User: A tryptophan sits among the helices of this site on the FlhC family transcriptional regulator from Methylobacter. What are the sequences of the target and the minibinder facing it?

Target: MSQPTLDQYHLALEMLAYKARISVVAKATGLPPALLRREYVRMHQKSPSCGAMKTTPQFFFKKFSRHKEATLFTFFYSLESEPNMCRKLINAYKRYTAYIKAVWRDEPLIDFSDAWFIAGWHDSGDLRLVRCSNCRSVKLVNKDHNLCCVCHF

Starting binder: NDGDRLWGMFQRITAAADDPDFTAELPSPDVFVQRHKGKEYRYEAENEAQRAVFREQYRYAQERKAKQ

Predicted complex (target, then binder):
């Protein structure tokens, strides 16, 4: 029986601060869901969202604004050299949200739980960053979607 | 709007940072300048978050040049 480290607790608290779904934080850190739910309520003064997550790659490709933000997040994620996947994800998400708020003066369209799925798909090769042959910007693609979120070719 | 302009900043660096004639500069903490193909693109920061983004993009451009 393994005990969570202080580092795992700190990672979980960072994810909960982003309002990550309890199932995502539990899977990422190995901490008990009941503990995570208590910490979420203490932190946010409301119950966490529940129910099945229905996130699919198509959710990000069907709107160019969402596709652009998924591309930006994935670009930051791909630049992280951190070997711990949770730390890599948190670092990339911090950079992504800072960019959206500071540069675009907007709220992020990709929430932390969505980012966790995107990172997993990138690591498995199901989502890839490539350069658009038309405009040379990076774009996020998969086997079914090759449109560029910038030039729309 | 300002979001579209600053999105252009991101697009340009990701598309062109490896080109020999692309350069990025931080003349001051508030100013980021990209040059490519004889054109200059100047960005002025309005807050500390934007200054941090400029520093990050400058570092990225320098890292790409160092791979020469």
């Amino acid at each position: 029986m393994s005990q969570p480290t202080l580092d795992q607790y700190h990672l979980a608290l960072e994810m909960l601060a982003y309002k990550a779904r309890i199932s995502v934080v539990a899977k990422a850190t190995g901490l008990p869901p009941a503990l995570l739910r208590r910490e979420y309520v203490r932190m946010h003064q409301k119950s966490p969202s529940c129910g099945a997550m229905k996130t699919t790659p198509q959710f990000f490709f069907k709107k160019f604004s969402r596709h652009k933000e998924a591309t930006l997040f994935t670009f930051f994620y791909s630049l992280e050299s951190e070997p711990n996947m949770c730390r890599k994800l948190i670092n990339a998400y911090k950079r992504y949200t800072a960019y959206i708020k500071a540069v675009w003066r907007d709220e992020p369209l990709i929430d932390f739980s969505d980012a966790w799925f995107i990172a997993g798909w990138h690591d498995s090769g199901d989502l890839r960053l490539v350069r658009c042959s038309n405009c040379r910007s990076v774009k996020l693609v998969n086997k079914d979607h090759n449109l560029c979120c910038v030039c729309h070719f | 709007n300002d979001g579209d302009r600053l999105w252009g900043m991101f697009q340009r660096i990701t598309a062109a940072a490896d080109d020999p004639d692309f350069t990025a500069e931080l003349p001051s903490p508030d100013v980021f300048v990209q040059r490519h193909k004889g054109k200059e693109y100047r960005y002025e920061a309005e807050n500390e978050a934007q200054r941090a983004v400029f520093r990050e993009q400058y570092r990225y451009a320098q890292e790409r040049k160092a791979k020469q």

Advisor: That tryptophan is the target's Trp104. The binder's first helix runs past it and over target Leu72, Phe75 and Tyr99, while its second helix lies along target Arg95, Tyr99 and Ala102. All structures and outcomes here come from computational prediction, with no measurement of binding. Each variant is compared with the reference, the best design up to that point.

User: What happens with tyrosine in place of Asp2 and methionine in place of Trp7, both in the binder's first helix?

Advisor: The pair is predicted to be deleterious. Asp2 only grazes target Val103 and Arg105, whereas Trp7 rests against target Lys68 and Trp104. The variant has no reliable binding pose. Losing the aromatic ring is a plausible cause, though the two substitutions cannot be separated.

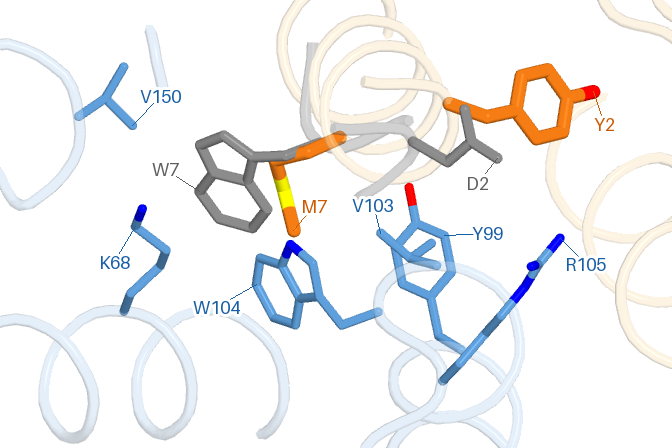
Methionine in place of Trp7 and tyrosine in place of Asp2 near target Lys68, Val103, Trp104 and Arg105, with old side chains gray, new ones orange and target residues blue. Only one of the repeated predictions is pictured each time, with dashes for its possible hydrogen bonds; the text follows the consensus of the predictions, so the two can differ.

User: And aspartate in place of Trp7, with phenylalanine in place of Met9?

Advisor: This is also predicted to be deleterious, and the binder's placement becomes uncertain. Met9 just brushes target Tyr99, so it has little contact to lose. Aspartate could in principle pair with target Lys68, but offers little surface to cover Trp104.

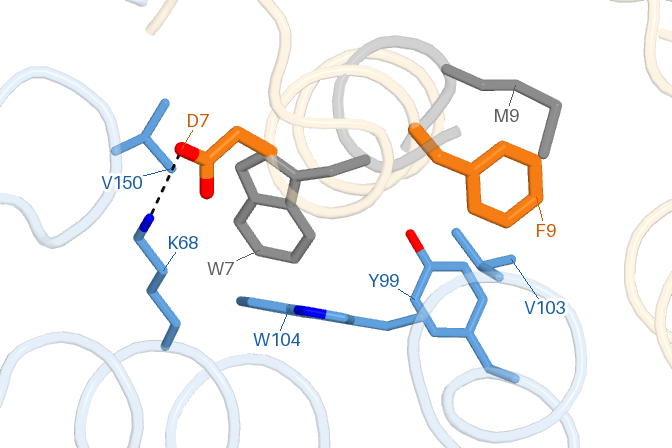
Aspartate in place of Trp7 and phenylalanine in place of Met9, with target Lys68, Tyr99 and Trp104.

User: What about phenylalanine in place of Trp7 and leucine in place of Gly8?

Advisor: Together they are predicted to be strongly beneficial, and this variant becomes the reference. Phe7 keeps the contacts with target Lys68 and Trp104. Leu8 lightly touches target Val150, where glycine made no steady contact. Binder Gln11 gains contact with target Ser137 and a hydrogen bond to the Val138 backbone, while binder Thr14 leaves Val138 and Glu46 loses its salt bridge to target Arg105. The smaller ring may fit better, and leucine favors a helix more than glycine does, but neither can take sole credit.

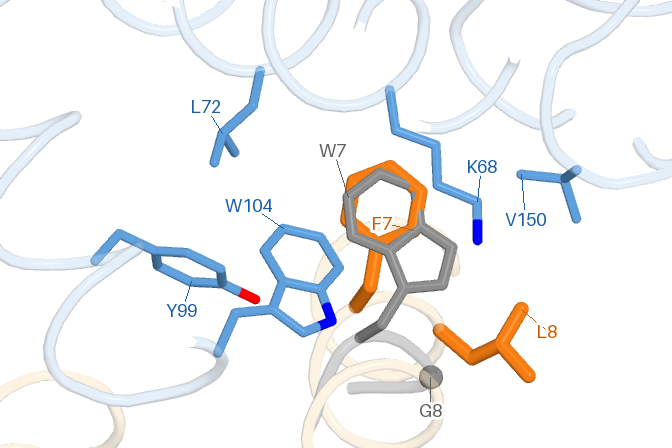
Phenylalanine in place of Trp7 and leucine in place of Gly8, with target Lys68, Trp104 and Val150.

User: How does valine in place of Phe7 fare, alongside valine in place of Gln57?

Advisor: The combination is predicted to be strongly deleterious. Gln57, in the second helix, has no steady target contact, while Phe7 lies against target Lys68 and Trp104. No dependable pose emerges. Valine is hydrophobic but probably too short to stand in for the ring, and it is a mediocre helix former at either position.

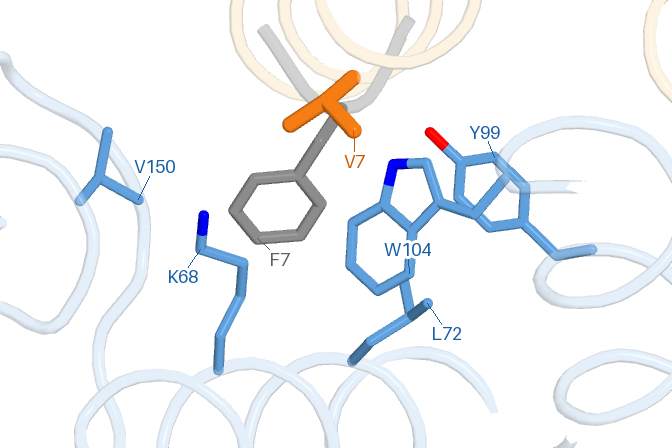
Valine in place of Phe7, with target Lys68, Leu72 and Trp104.

User: Suppose it is asparagine in place of Phe7 and tyrosine in place of Glu56?

Advisor: That is predicted to be strongly deleterious too, with no settled pose. It removes both the ring beside target Trp104 and the charge through which Glu56, in the second helix, pairs with target Arg95. Either loss could matter.

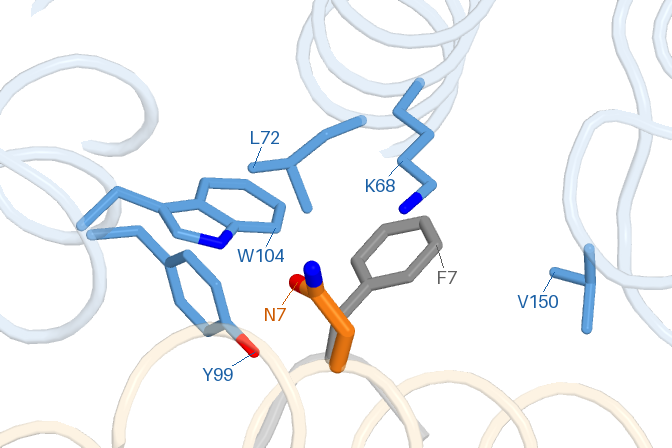
Asparagine in place of Phe7, with the variant laid onto the earlier design's pose beside target Lys68 and Trp104.

User: What does glutamine in place of Glu56 do alone?

Advisor: It is predicted to be deleterious. The salt bridge with target Arg95 dwindles to a glancing contact, although binder Leu8 settles against target Val150. Glutamine is about the size of glutamate, so the missing negative charge is the likely explanation.

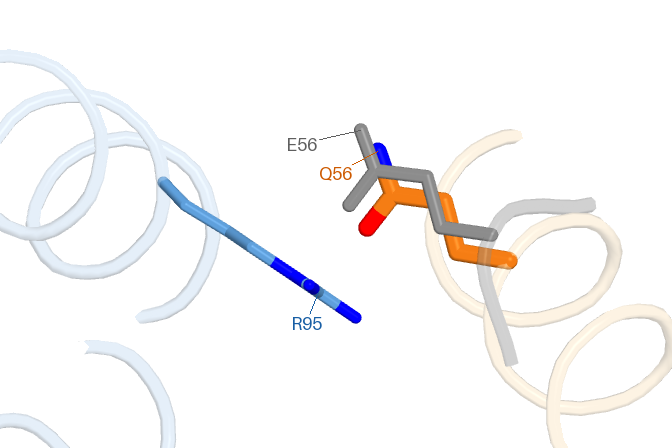
Glutamine in place of Glu56, with target Arg95.

User: And lysine in place of Gln11, in the first helix?

Advisor: The substitution is predicted to be strongly deleterious. Lysine keeps glutamine's contacts with target Ser137 and Val150 and adds Cys135, but loses the hydrogen bond to the Val138 backbone. New contacts elsewhere, including a salt bridge from binder Asp18 to target Arg131, do not compensate. A neutral amide, which can both donate and accept hydrogen bonds, may suit this strand better than a positive charge near target Arg131 and Arg136.

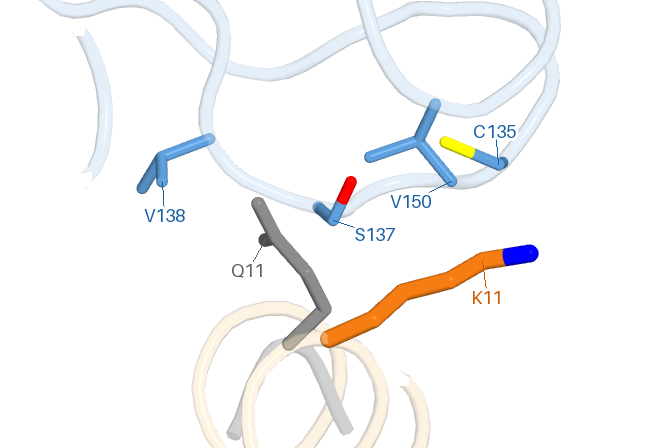
Lysine in place of Gln11, with target Cys135, Ser137, Val138 and Val150.

User: What comes of serine in place of Asp4?

Advisor: This one is predicted to be strongly deleterious. In the reference, Asp4, near the start of the first helix, forms a salt bridge with target Lys68 and a hydrogen bond with Trp104. With serine, the model cannot place the binder confidently. The carboxylate seems to anchor this end of the helix in a way a short, uncharged hydroxyl cannot.

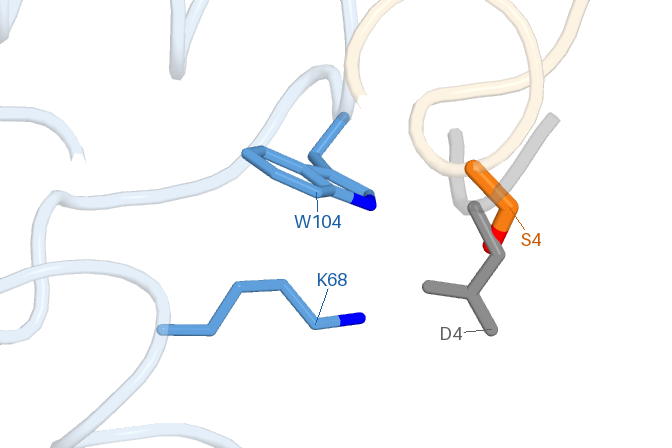
Serine in place of Asp4, with target Lys68 and Trp104.

User: How about isoleucine in place of Thr14, farther along that helix?

Advisor: Isoleucine is predicted to be strongly beneficial and is carried into the reference. It retains threonine's contact with target Phe75 and the backbone hydrogen bond to Arg131, and also reaches Val138. Binder Asp4, Phe7 and Leu8 now meet target Phe153, while binder Gln11 gives up its Val138 bond and its packing against Ser137, to which it is now hydrogen bonded. Isoleucine keeps threonine's branched shape but is larger and fully nonpolar, which probably suits the space between Phe75 and Val138.

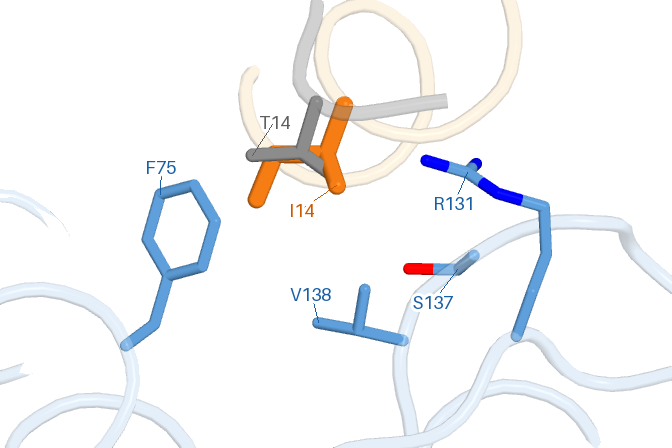
Isoleucine in place of Thr14, with target Phe75, Arg131 and Val138.

User: What is the effect of valine in place of Ala49, in the second helix?

Advisor: The effect is predicted to be strongly deleterious. Both residues touch target Ala102, but contacts shift elsewhere: binder Glu46 loses its restored salt bridge with target Arg105, and binder Gln11 its hydrogen bond with target Ser137. The helices may approach too closely here for a branched side chain.

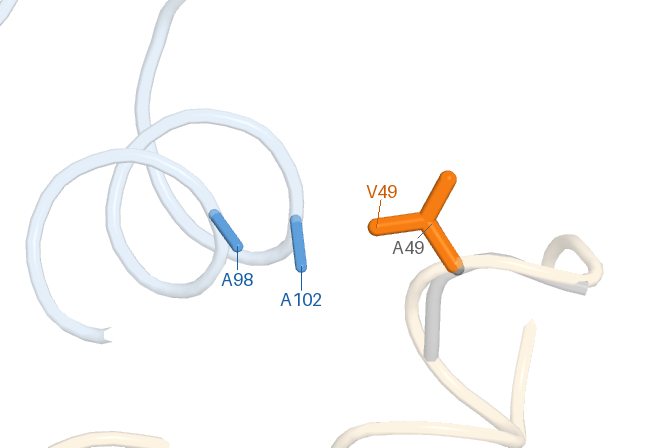
Valine in place of Ala49, with target Ala98 and Ala102.

User: And glutamate in place of Phe7 with tryptophan in place of Phe10?

Advisor: These are predicted to be strongly deleterious, leaving no trustworthy pose. Phe7 lies against target Lys68, Trp104 and Phe153, and Phe10, a helical turn away, nestles among target Leu72, Phe75, Phe76 and Tyr99. A charge may be unwelcome at the first spot, and a larger ring may crowd the second.

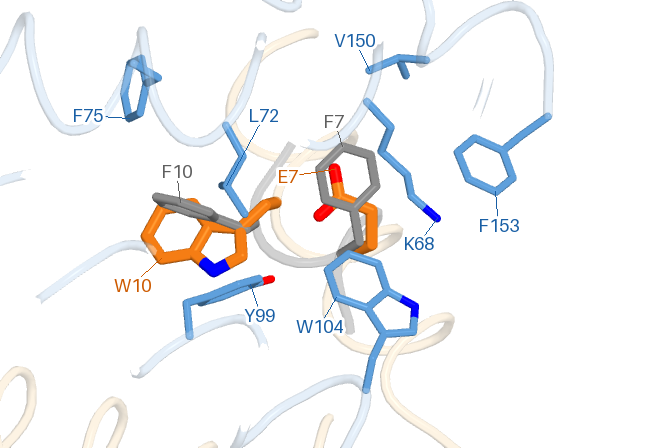
Glutamate in place of Phe7 and tryptophan in place of Phe10, with the variant laid onto the earlier design's pose near target Leu72, Phe75, Tyr99 and Trp104.

User: What about leucine in place of Phe10 and methionine in place of Glu56?

Advisor: The variant is predicted to be strongly deleterious. Leu10 keeps target Phe75 and Tyr99 but misses Leu72 and Phe76. Glu56 only skims target Arg95 in this reference, and Met56 rests against both Arg95 and Phe76. That added contact may not make up for a less completely filled pocket, though the lost charge could also contribute.

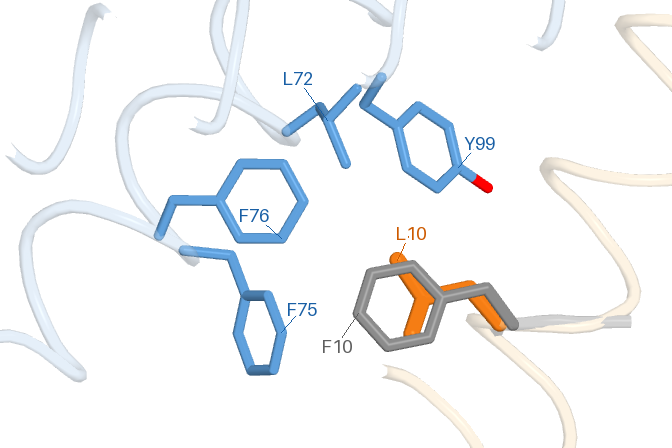
Leucine in place of Phe10, with target Leu72, Phe75, Phe76 and Tyr99.

User: How does arginine in place of Asn47 behave, in the loop before the second helix?

Advisor: It is predicted to be strongly deleterious, and the pose becomes unreliable. Asn47 has only a faint contact with target Arg105. An arginine here might repel Arg105 and disturb its salt bridge with the binder's neighboring Glu46.

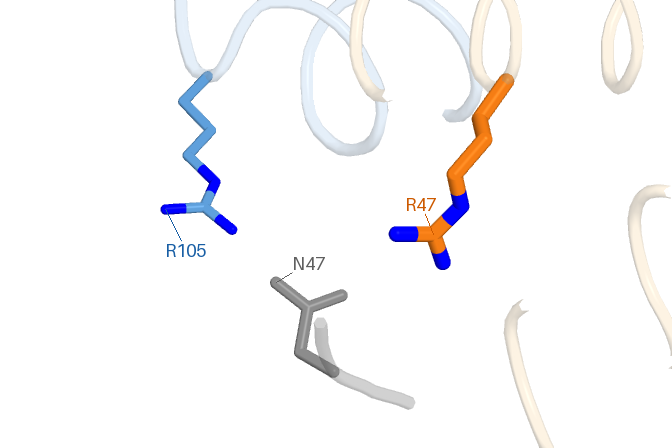
Arginine in place of Asn47, with the variant laid onto the earlier design's pose beside target Arg105.

User: And methionine in place of Phe10 by itself?

Advisor: Methionine is predicted to be strongly deleterious. It holds on to target Leu72 and Phe75 but loses Phe76 and Tyr99, and binder Gln11 trades its hydrogen bond with target Ser137 for one with the Val138 backbone. Like leucine, it covers only part of the pocket, suggesting that phenylalanine's flat ring is what spans it.

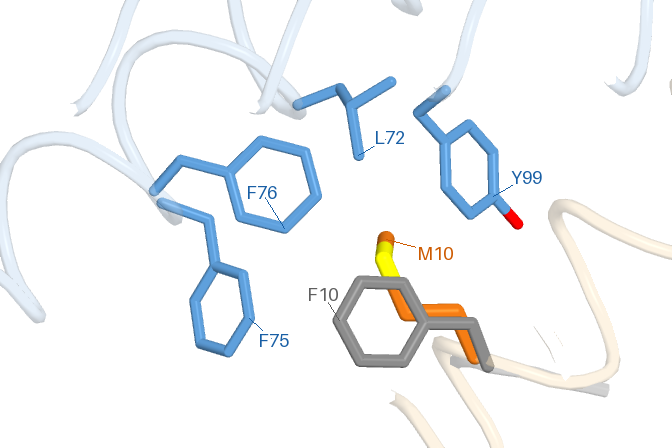
Methionine in place of Phe10, with target Leu72, Phe75, Phe76 and Tyr99.

User: What happens with glutamate in place of Asp2 and phenylalanine in place of His36?

Advisor: The pair is predicted to be beneficial, and both enter the reference. Neither position 2, in the first helix, nor position 36, in the binder's second strand, steadily touches the target before or after. The contacts do not explain the gain.

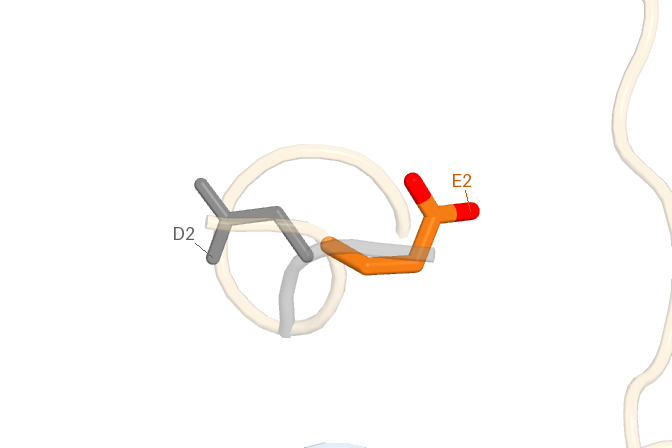
Glutamate in place of Asp2, with no target residue close enough to be drawn.

User: What about leucine in place of Asp4 with isoleucine in place of Ala49?

Advisor: This combination is predicted to be strongly deleterious, with no convincing pose. Leucine cannot reproduce aspartate's hydrogen bond to target Trp104, even if it might suit nearby Phe153. Isoleucine adds branched bulk opposite target Ala102. Both positions resisted single substitutions earlier, so either could be responsible.

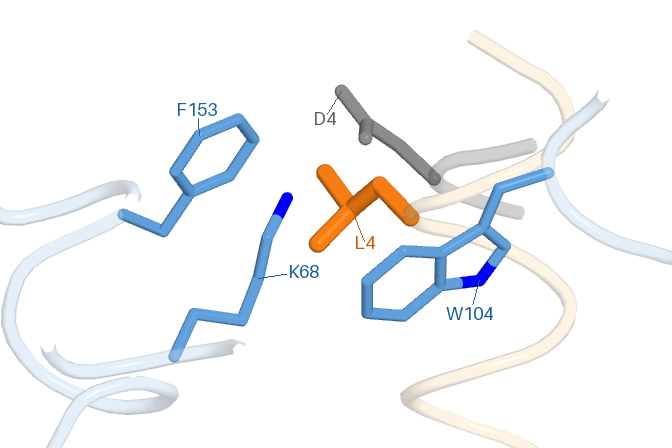
Leucine in place of Asp4, with target Lys68, Trp104 and Phe153.

User: And methionine in place of Ile14 with leucine in place of Tyr60?

Advisor: They are predicted to be strongly deleterious. Met14 still meets target Phe75 and Val138, and Leu60, in the second helix, keeps tyrosine's contacts with target Phe75 and Leu79. However, the backbone hydrogen bond to target Arg131 disappears, and binder Asp4, Phe7 and Leu8 all leave target Phe153. The changed shapes may seat the first helix differently, but their separate effects are unknown.

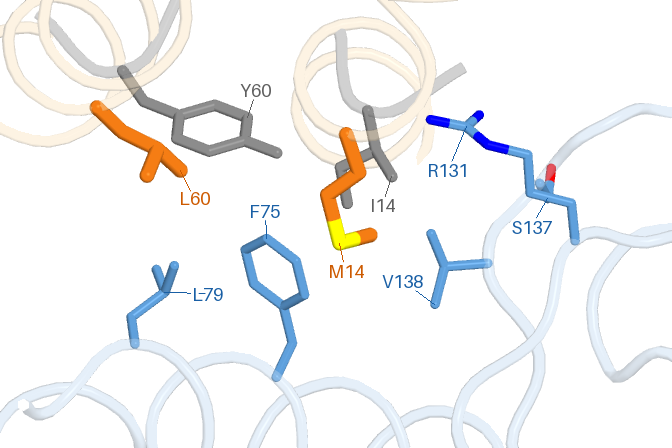
Methionine in place of Ile14 and leucine in place of Tyr60, with target Phe75, Leu79, Arg131 and Val138.

User: Which design is best overall?

Advisor: It is the one carrying Glu2, Phe7, Leu8, Ile14 and Phe36. It is predicted to be far better than the start and has a confidently modelled interface.

Its sequence: NEGDRLFLMFQRIIAAADDPDFTAELPSPDVFVQRFKGKEYRYEAENEAQRAVFREQYRYAQERKAKQ

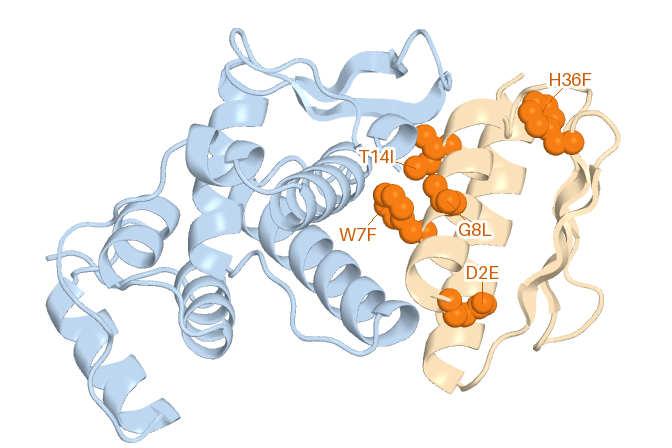
The whole final complex, with the target pale blue, the binder pale orange and side chains that differ from the start as orange spheres.

User: What does this target want from a binder?

Advisor: The predictions favor a first helix with a hydrophobic face: Phe7 against target Lys68, Trp104 and Phe153, Phe10 in the pocket of target Leu72, Phe75, Phe76 and Tyr99, and Ile14 between target Phe75 and Val138. Leu8 adds to that face, though its benefit is never separated from Phe7's. Two polar residues flank it, Asp4 bonding to target Trp104 and Gln11 to target Ser137.

On the second helix, they favor a small Ala49 opposite target Ala102 and an acidic residue at 56 near target Arg95, although that salt bridge does not persist in the best design. Tyr60 covers target Phe75 and Leu79, but is never tested alone.

The predictions disfavor positive charges at binder positions 11 and 47, branched bulk at 49, and replacing Asp4 or Phe10. Every variant without an aromatic ring at 7 also loses its pose, though each carries a second substitution.